Fitting a minibinder to an F420 reductase

How does a small protein displace water from a surface that is partly bare backbone, partly hydrocarbon and partly charge? That is the problem posed by this site on a bacterial NADPH-dependent F420 reductase, where a strand edge runs between helices.

Target sequence: MQSWLPEARVVKTLNQVGAEIMADTSGFPVPPVQFMASNDDKAKQVVAALLTDLGFDPLDAGDLTKARLLEPFALTWINQALMQGKGRDWAFGAMSRAGQ

Starting binder, 85 residues: GSYYYDIKFTLVVEFDGDIVTATLYNFDGKEILSASSDSEYDEVEDGYIVLKSKKIRLKNGKELEIKMLKKKDTFKLSLKVKKLN

Structure prediction before any mutation:
Amino acid sequence: MQSWLPEARVVKTLNQVGAEIMADTSGFPVPPVQFMASNDDKAKQVVAALLTDLGFDPLDAGDLTKARLLEPFALTWINQALMQGKGRDWAFGAMSRAGQ
Amino acid sequence: GSYYYDIKFTLVVEFDGDIVTATLYNFDGKEILSASSDSEYDEVEDGYIVLKSKKIRLKNGKELEIKMLKKKDTFKLSLKVKKLN
């Protein structure tokens, strides 16, 4: 059963790092990643520009159902930073074999 | 030990025709700040319209300043962190 109610115009992002890196991405060898989830590809293009302006590498995670993957992934950063002692001054980067 | 749960935020951007609304949530899912591109304003900063501005105290003793800004059709975030004495 499909719903007619429009949900396609929402983009969820910016949940992969702590506040310090959100405010300052300088000093990383590659831009830290930020995933985007949305049912609307044009909306994701707009948000990708916003994330790039902040100094991140925007990655398209797919539709909004992918938010259920991104929430526990964000907890991975928190676990390493707070519980495992890595601190808050690191971030995930995406490296493509051709892009090194 | 202490918990530093002020480190995970979520930005939700919603589009309704030509209107763009950005909402920032904290770790607990509570709204911190929200602004829409059609908001009336009284403040301009470096050529940007300041739609909303907020400072929050982080549990690690730092302060995060968040501004939601607009220039023409561009929506921008400005984020600054400083250590408090």
């Amino acid at each position: 059963m499909q719903s007619w109610l429009p949900e396609a115009r929402v983009v969820k992002t910016l949940n992969q790092v702590g506040a310090e890196i959100m405010a300052d991405t300088s000093g990383f060898p590659v831009p830290p990643v930020q995933f985007m989830a949305s049912n609307d590809d044009k909306a994701k293009q707009v948000v990708a520009a916003l994330l790039t302006d902040l100094g991140f590498d925007p990655l398209d995670a797919g539709d909004l159902t992918k938010a259920r993957l991104l929430e526990p992934f964000a907890l991975t950063w928190i676990n390493q930073a707070l519980m495992q002692g890595k601190g808050r001054d690191w971030a995930f980067g995406a490296m493509s074999r051709a892009g090194q | 030990g202490s918990y530093y749960y002020d480190i995970k935020f979520t930005l939700v951007v919603e589009f309704d025709g030509d209107i763009v609304t950005a909402t920032l949530y904290n770790f607990d899912g509570k709204e911190i700040l929200s602004a829409s591109s059609d908001s009336e304003y009284d403040e301009v900063e470096d050529g940007y319209i300041v739609l909303k501005s907020k400072k929050i105290r982080l549990k690690n003793g730092k302060e995060l300043e968040i501004k939601m800004l607009k220039k023409k059709d561009t929506f921008k975030l400005s984020l600054k962190v400083k250590k408090l004495n």

The starting binder lays its first strand along the target's V11 and T13, pairing backbone with backbone. The preceding loop reaches toward the target's W77, I78 and L82, while the binder's last strand meets the target's M22, A23 and L54. All structures and outcomes here are computed predictions about the interface, not measurements. Each mutant carries changes to the binder and is compared with the baseline, the best design so far.

1. Q: What follows from I7→A with E14→P? Loop residue I7 makes a backbone hydrogen bond to the target's G18 and touches its W77, I78, L82 and R88. E14, in the first strand, grazes the target's R9 and V10. A: The predicted effect is strongly negative, and the mutant cannot be placed on the target with confidence. Alanine gives up nonpolar surface, and proline lacks the backbone NH that strand pairing uses. Either could be responsible.

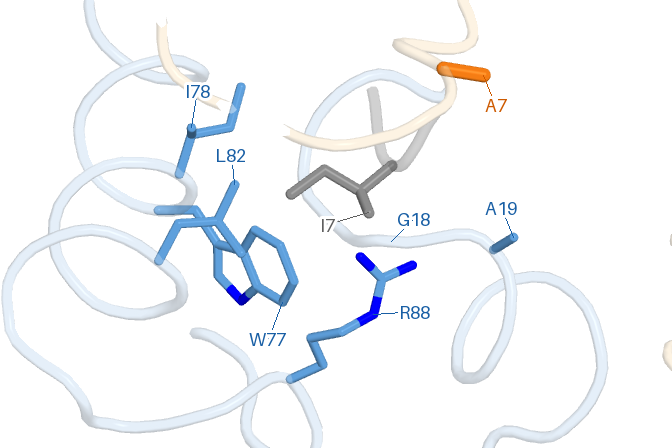
I7→A, with the mutant laid onto the earlier pose near the target's W77, I78 and L82; the old side chain is gray, the new one orange and the target's residues blue. Only one of the repeated predictions is pictured each time, with dashes for its possible hydrogen bonds; a bond that most other predictions lack is treated as absent in the text.

2. Q: What about E14→M with F15→I? Beside the lightly engaged E14, F15 bonds through its backbone to the target's R9 and lies against its A43, V46 and V47. A: The ranking is essentially unchanged, so the baseline stays. M14 only brushes R9, while I15 keeps A43 and V46 but loses R9 and V47. An aromatic ring appears dispensable here.

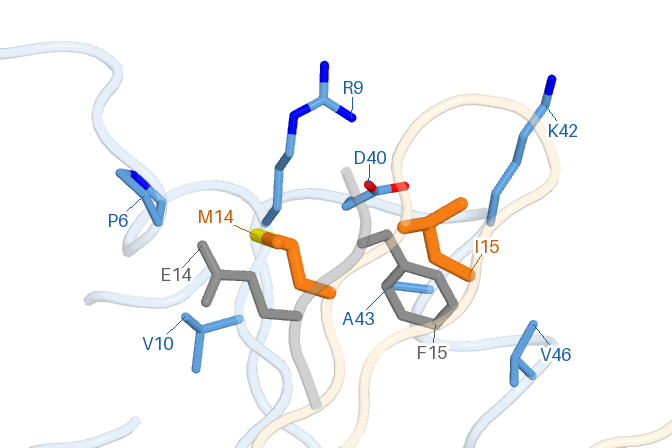
F15→I and E14→M near the target's R9, V10, A43 and V46.

3. Q: How does I7→L fare alone, given that isoleucine lies against the target's W77, I78, L82 and R88? A: The predicted effect is neutral, and the change is not kept. L7 retains the backbone bond to the target's G18 and touches I78, L82 and R88, though not W77. This patch seems to accept more than one aliphatic shape.

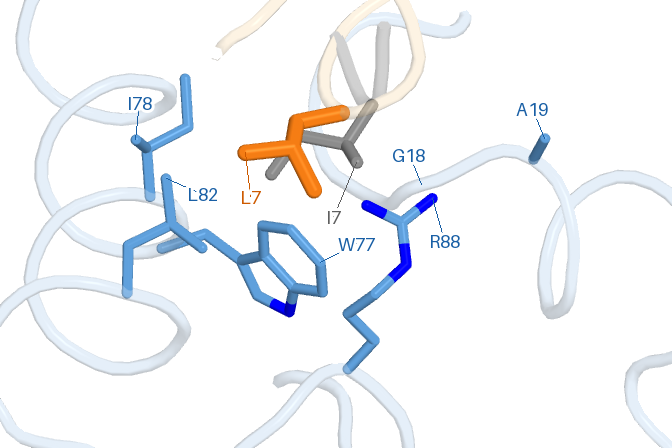
I7→L beside the target's G18, W77, I78, L82 and R88.

4. Q: Where does D6→Y with L24→I land? D6, in the loop, skims the target's A19 and R88, and L24, in the second strand, has no lasting contact. A: This mutant ranks lower. Neither new residue holds on to the target, although the binder's K76 gains a salt bridge to the target's D53. Losing a negative charge near R88 might matter, as might altered packing within the binder, but the contacts do not settle it.

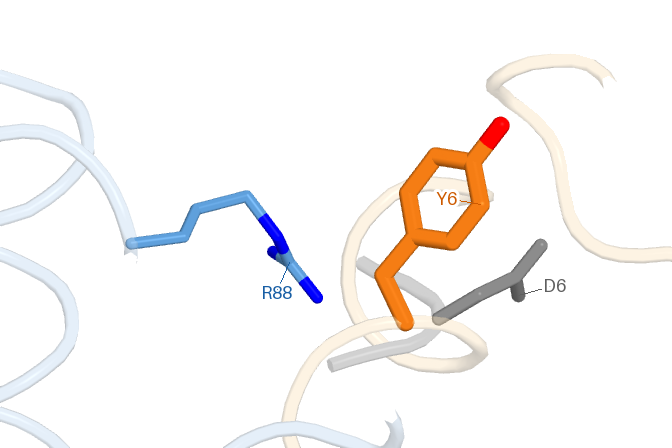
D6→Y with the target's R88.

5. Q: Suppose both I7→V and F15→V are made. I7 reaches the target's G18, W77, I78, L82 and R88, and F15 its R9, A43, V46 and V47. What then? A: The predicted effect is positive, and both valines enter the baseline. V7 keeps I78 and L82, V15 keeps A43 and V46, and the backbone bonds to G18 and R9 disappear. The binder's V20 now also meets the target's V46. Smaller nonpolar side chains may let the binder seat more comfortably, though neither change can be credited alone.

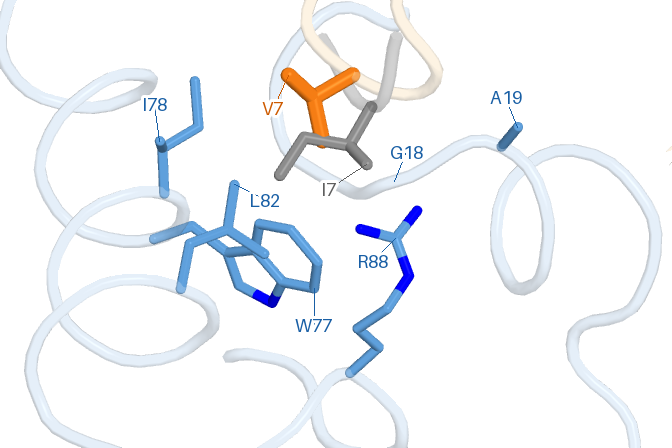
I7→V beside the target's W77, I78 and L82.

6. Q: What does L58→F with L77→M do? L58, in the fifth strand, grazes the target's A19, and L77, in the last strand, rests on the target's L50. A: It ranks far lower. F58 has no stable contact, and M77 trades L50 for the target's L14. The binder's N60 loses its hydrogen bond to the target's E20, and the binder's K62 nears the like charge of the target's R88. Perhaps the bulky ring distorts the binder, but methionine could share the blame.

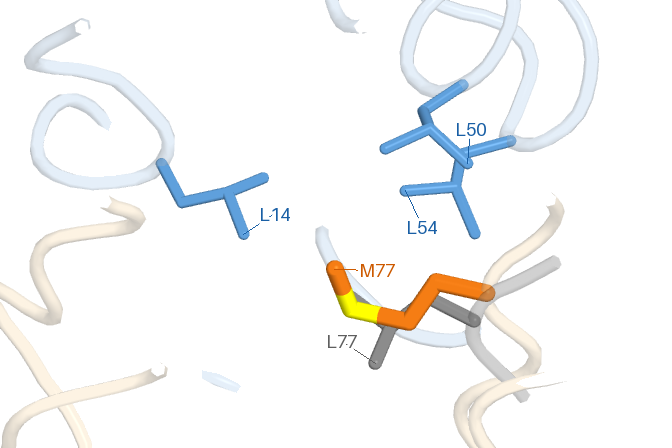
L77→M among the target's L14, L50 and L54.

7. Q: What comes of K80→R, where a lysine in the last strand only brushes the target's A23? A: The ranking holds steady, and the baseline is retained. R80 brushes A23 just as lightly. Exchanging one long cation for another probably means little at the margin of the interface.

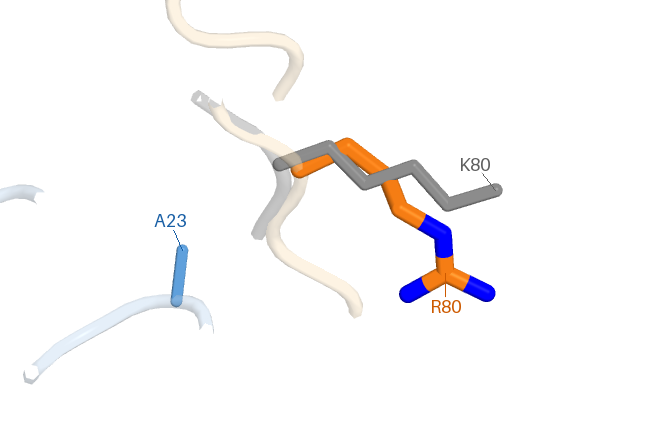
K80→R near the target's A23.

8. Q: Now take K8→L. This loop lysine forms a salt bridge with the target's E71 and touches its L75 and I78. How does the exchange come out? A: The mutant ranks higher, and L8 joins the baseline. The salt bridge is gone, but leucine nestles among the target's N15, V17, A74, W77 and I78. The binder's Y4 gains the target's I78, L82 and M83, while the binder's D6 loses its backbone bonds and an unfavorable approach to the target's E20. An uncharged side chain likely suits this mostly nonpolar pocket better than lysine does.

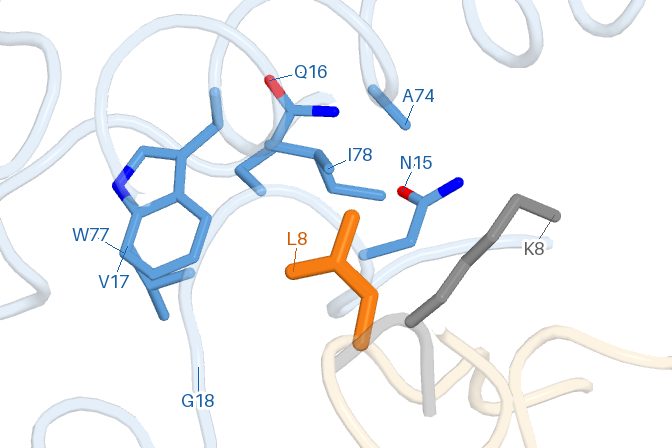
K8→L among the target's N15, V17, A74, W77 and I78.

9. Q: What is the effect of L77→R, at a leucine that leans on the target's L50? A: The predicted effect is large and negative. R77 makes only glancing contact with L50 and the target's D53, and the binder's L11 also loses L50. New backbone bonds elsewhere do not compensate. A charged group is probably costly on this hydrocarbon surface, even with an aspartate nearby.

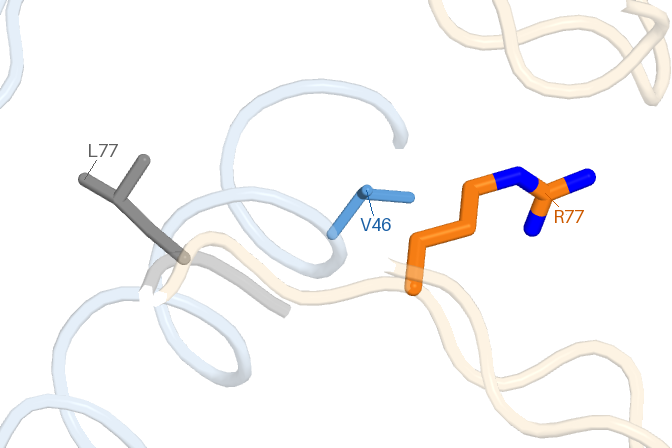
L77→R near the target's V46, with the old binder laid onto the new pose.

10. Q: And K59→I, at a loop position with no persistent target contact? A: This one ranks much lower. I59 makes no lasting contact either, yet the binder's V7 loses the target's L82 and the binder's V81 loses the target's A19. The contacts at position 59 cannot explain this; an indirect effect on loop shape is one possibility.

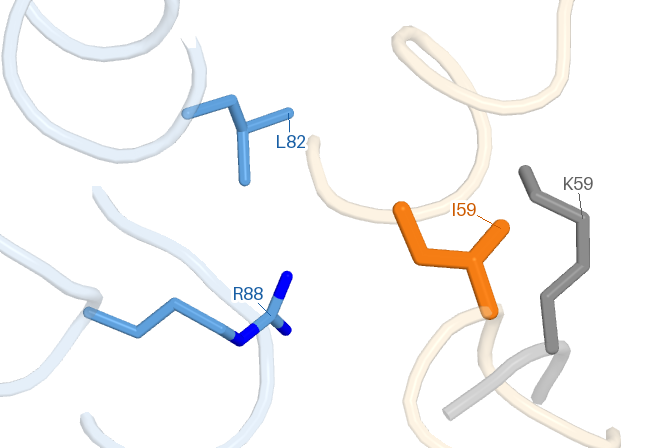
K59→I with the target's L82 and R88.

11. Q: How does F75→Q compare, when the phenylalanine, in the last strand, lies against the target's L50? A: The predicted effect is negative. Q75 has no steady partner, and the binder's L79 shifts from the target's M22 and A23 to L50. A polar amide is presumably a poor substitute for the ring in covering a leucine.

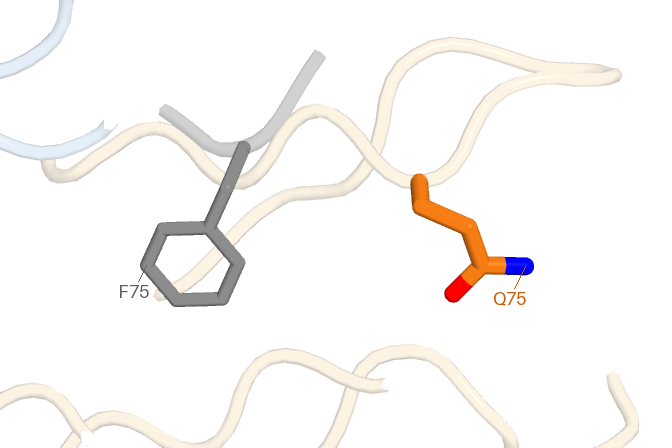
F75→Q, with the old binder laid onto the new pose and no target residue close enough to be drawn.

12. Q: What happens with L77→K and V81→I? L77 touches the target's L50, and V81, further along the same strand, touches its A19, E20 and A23. A: The ranking falls a long way. K77 has no stable contact, and I81 keeps A23 but exchanges A19 and E20 for the target's M22. Since arginine alone at 77 is similarly costly, the charge is the likelier cause, though isoleucine's share is unknown.

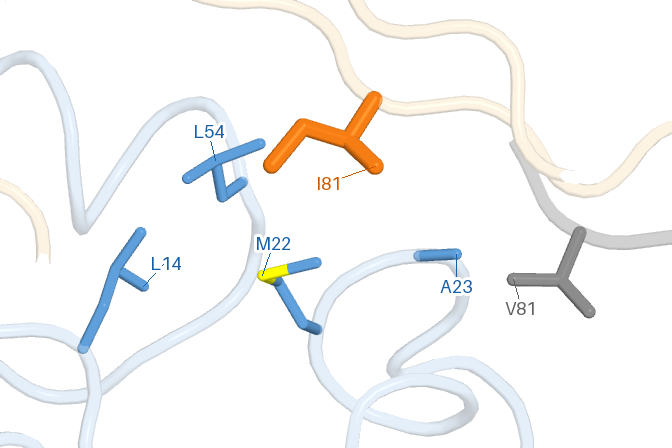
V81→I near the target's L14, M22, A23 and L54, with the old binder laid onto the new pose.

13. Q: Consider V7→R with L77→Y. In this baseline V7 touches the target's L82, and L77 the target's L50. What results? A: The predicted effect is severely negative, and no reliable binding arrangement emerges. Arginine would bring a cation near the target's R88, and tyrosine may be too large or polar for its place. The two effects cannot be separated.

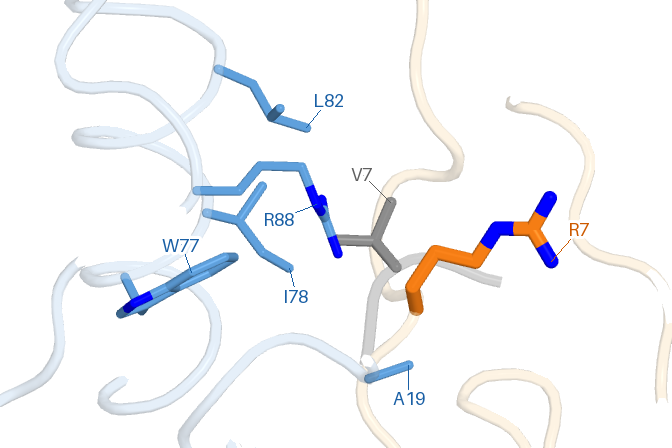
V7→R near the target's W77, I78, L82 and R88.

14. Q: What if L24→I is paired with L58→F? These leucines make only faint contact, with the target's L14 and A19 respectively. A: The mutant ranks far lower. I24 loses its contact and F58 still grazes A19, while the binder's Y4, V7 and L8 lose the target's M83, L82 and V17 respectively. Each change also appears in an earlier lower-ranking pair. Disturbed packing inside the binder is plausible, but neither is tested alone.

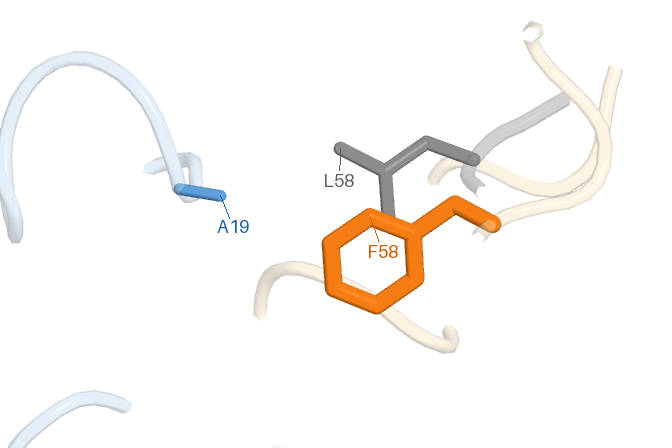
L58→F near the target's A19.

15. Q: How do K62→E and V81→K work together? K62, in the sixth strand, forms a salt bridge with the target's E20, and V81 touches the target's A19, E20 and A23. A: Their predicted effect is negative. E62 has no lasting partner, K81 touches E20 without a salt bridge, and the binder's N60 loses its bond to E20. Putting an acid near that glutamate and removing valine from the alanines could both contribute.

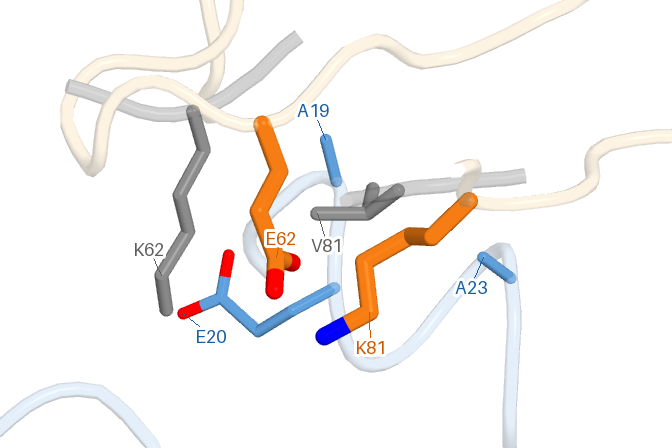
V81→K and K62→E near the target's A19, E20 and A23.

16. Q: What of L8→T with T10→N? L8 sits among the target's N15, V17, A74, W77 and I78, and T10, in the first strand, skims the target's K12, T13 and N15. A: The ranking scarcely moves, so the baseline stands. T8 retains only W77 and I78, N10 remains lightly engaged, and the binder's V7 regains I78. Leucine's earlier advantage may therefore owe as much to removing lysine as to filling the pocket, although N10 could be compensating.

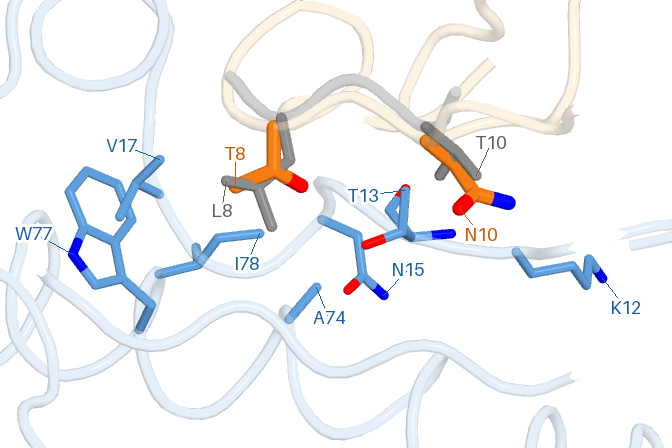
L8→T and T10→N near the target's K12, T13, N15, W77 and I78.

17. Q: Where does F27→M with L58→I rank? F27, in a loop, covers the target's L75 and I78, and L58 grazes the target's A19. A: Lower than the baseline. M27 keeps only I78, I58 still grazes A19, and the binder's N60 loses its bond to the target's E20. Methionine may cover the helix less well than a flat ring, or the change at 58 may unsettle the nearby loop.

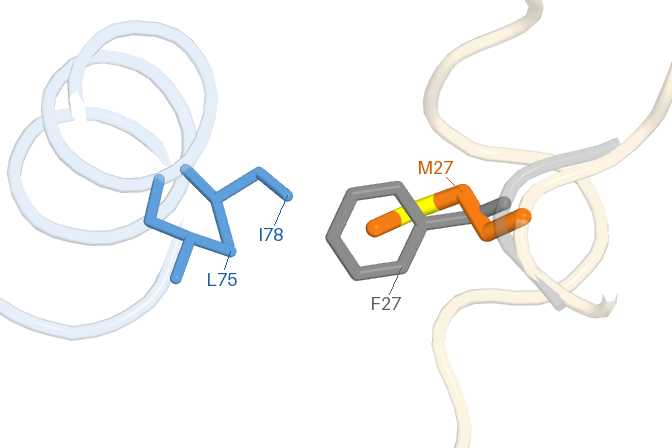
F27→M against the target's L75 and I78.

18. Q: What follows from L77→I with L79→F? L77 meets the target's L50, and L79, on the same strand, meets the target's M22 and A23. A: There is no appreciable predicted effect, and neither change is kept. The old contacts persist, both residues add the target's L54, and F79 also reaches the target's L14. This surface seems to tolerate some nonpolar exchanges without rewarding the extra contact.

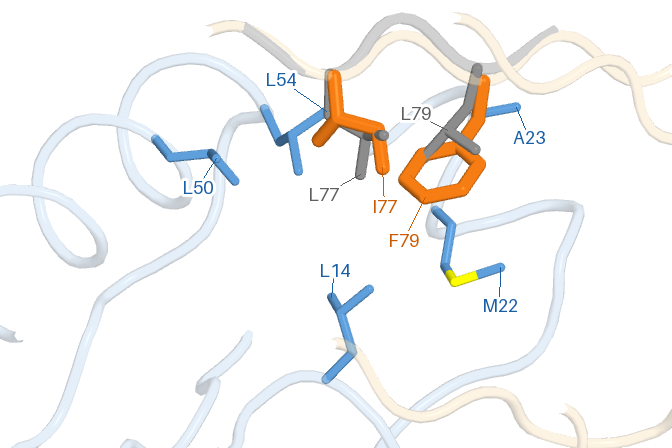
L79→F and L77→I among the target's L14, M22, A23, L50 and L54.

19. Q: What does V7→S do, at a valine that touches the target's L82? A: The mutant ranks lower. S7 gives up L82 and hydrogen-bonds to the target's R88, while the binder's L8 loses the target's V17 and W77. An exposed hydrogen bond, competing with water, probably does not repay the lost nonpolar contact.

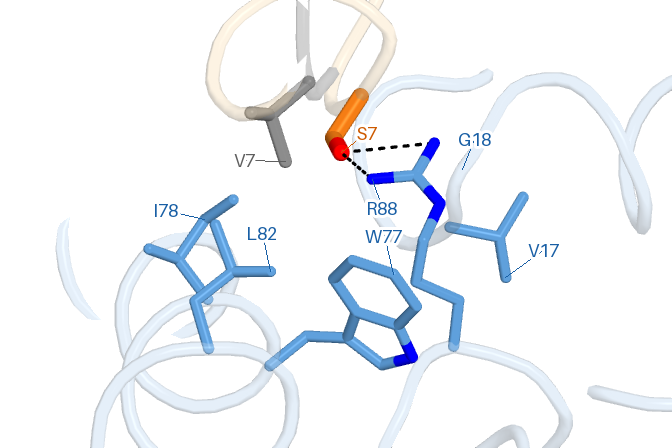
V7→S near the target's W77, I78, L82 and R88.

The best design is the eighth mutant, carrying I7→V, K8→L and F15→V. It ranks far higher than the start, and its interface is predicted with confidence.

Final sequence: GSYYYDVLFTLVVEVDGDIVTATLYNFDGKEILSASSDSEYDEVEDGYIVLKSKKIRLKNGKELEIKMLKKKDTFKLSLKVKKLN

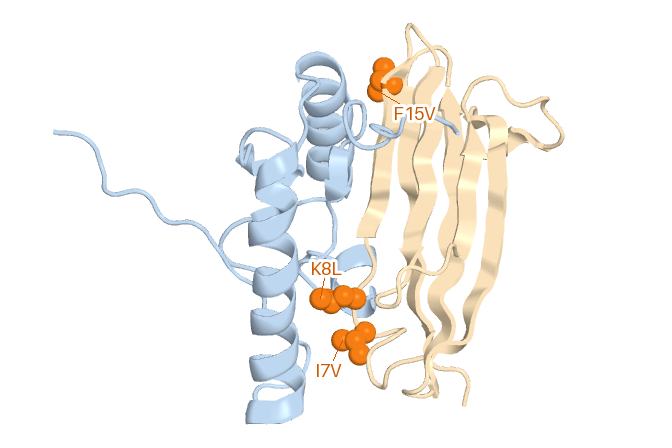
The whole final complex, with the target pale blue, the binder pale orange and the side chains that differ from the start as orange spheres.

So what does this target want? The predictions favor backbone pairing of the binder's F9, L11 and V13 with the target's N15, T13 and V11, flanked by nonpolar contacts. On one side, they favor an aliphatic residue at binder position 7 against the target's L82, and an uncharged one at 8 beside the target's W77 and I78, with the binder's Y4 and F27 covering the same helix. On the other, a modest aliphatic residue at 15 suffices for the target's A43 and V46. Binder positions 75, 77, 79 and 81 are best left nonpolar over the target's L50, M22, A23 and A19, while the binder's N60 and K62 supply a hydrogen bond and a countercharge for the target's E20.

The predictions disfavor serine at 7, glutamine at 75 and a positive charge at 77. From paired changes only, they also warn against proline in the pairing strand and charge reversal at 62. Binder positions 24, 58 and 59 deserve caution despite their scant contact with the target, since every mutant that alters one of them ranks lower.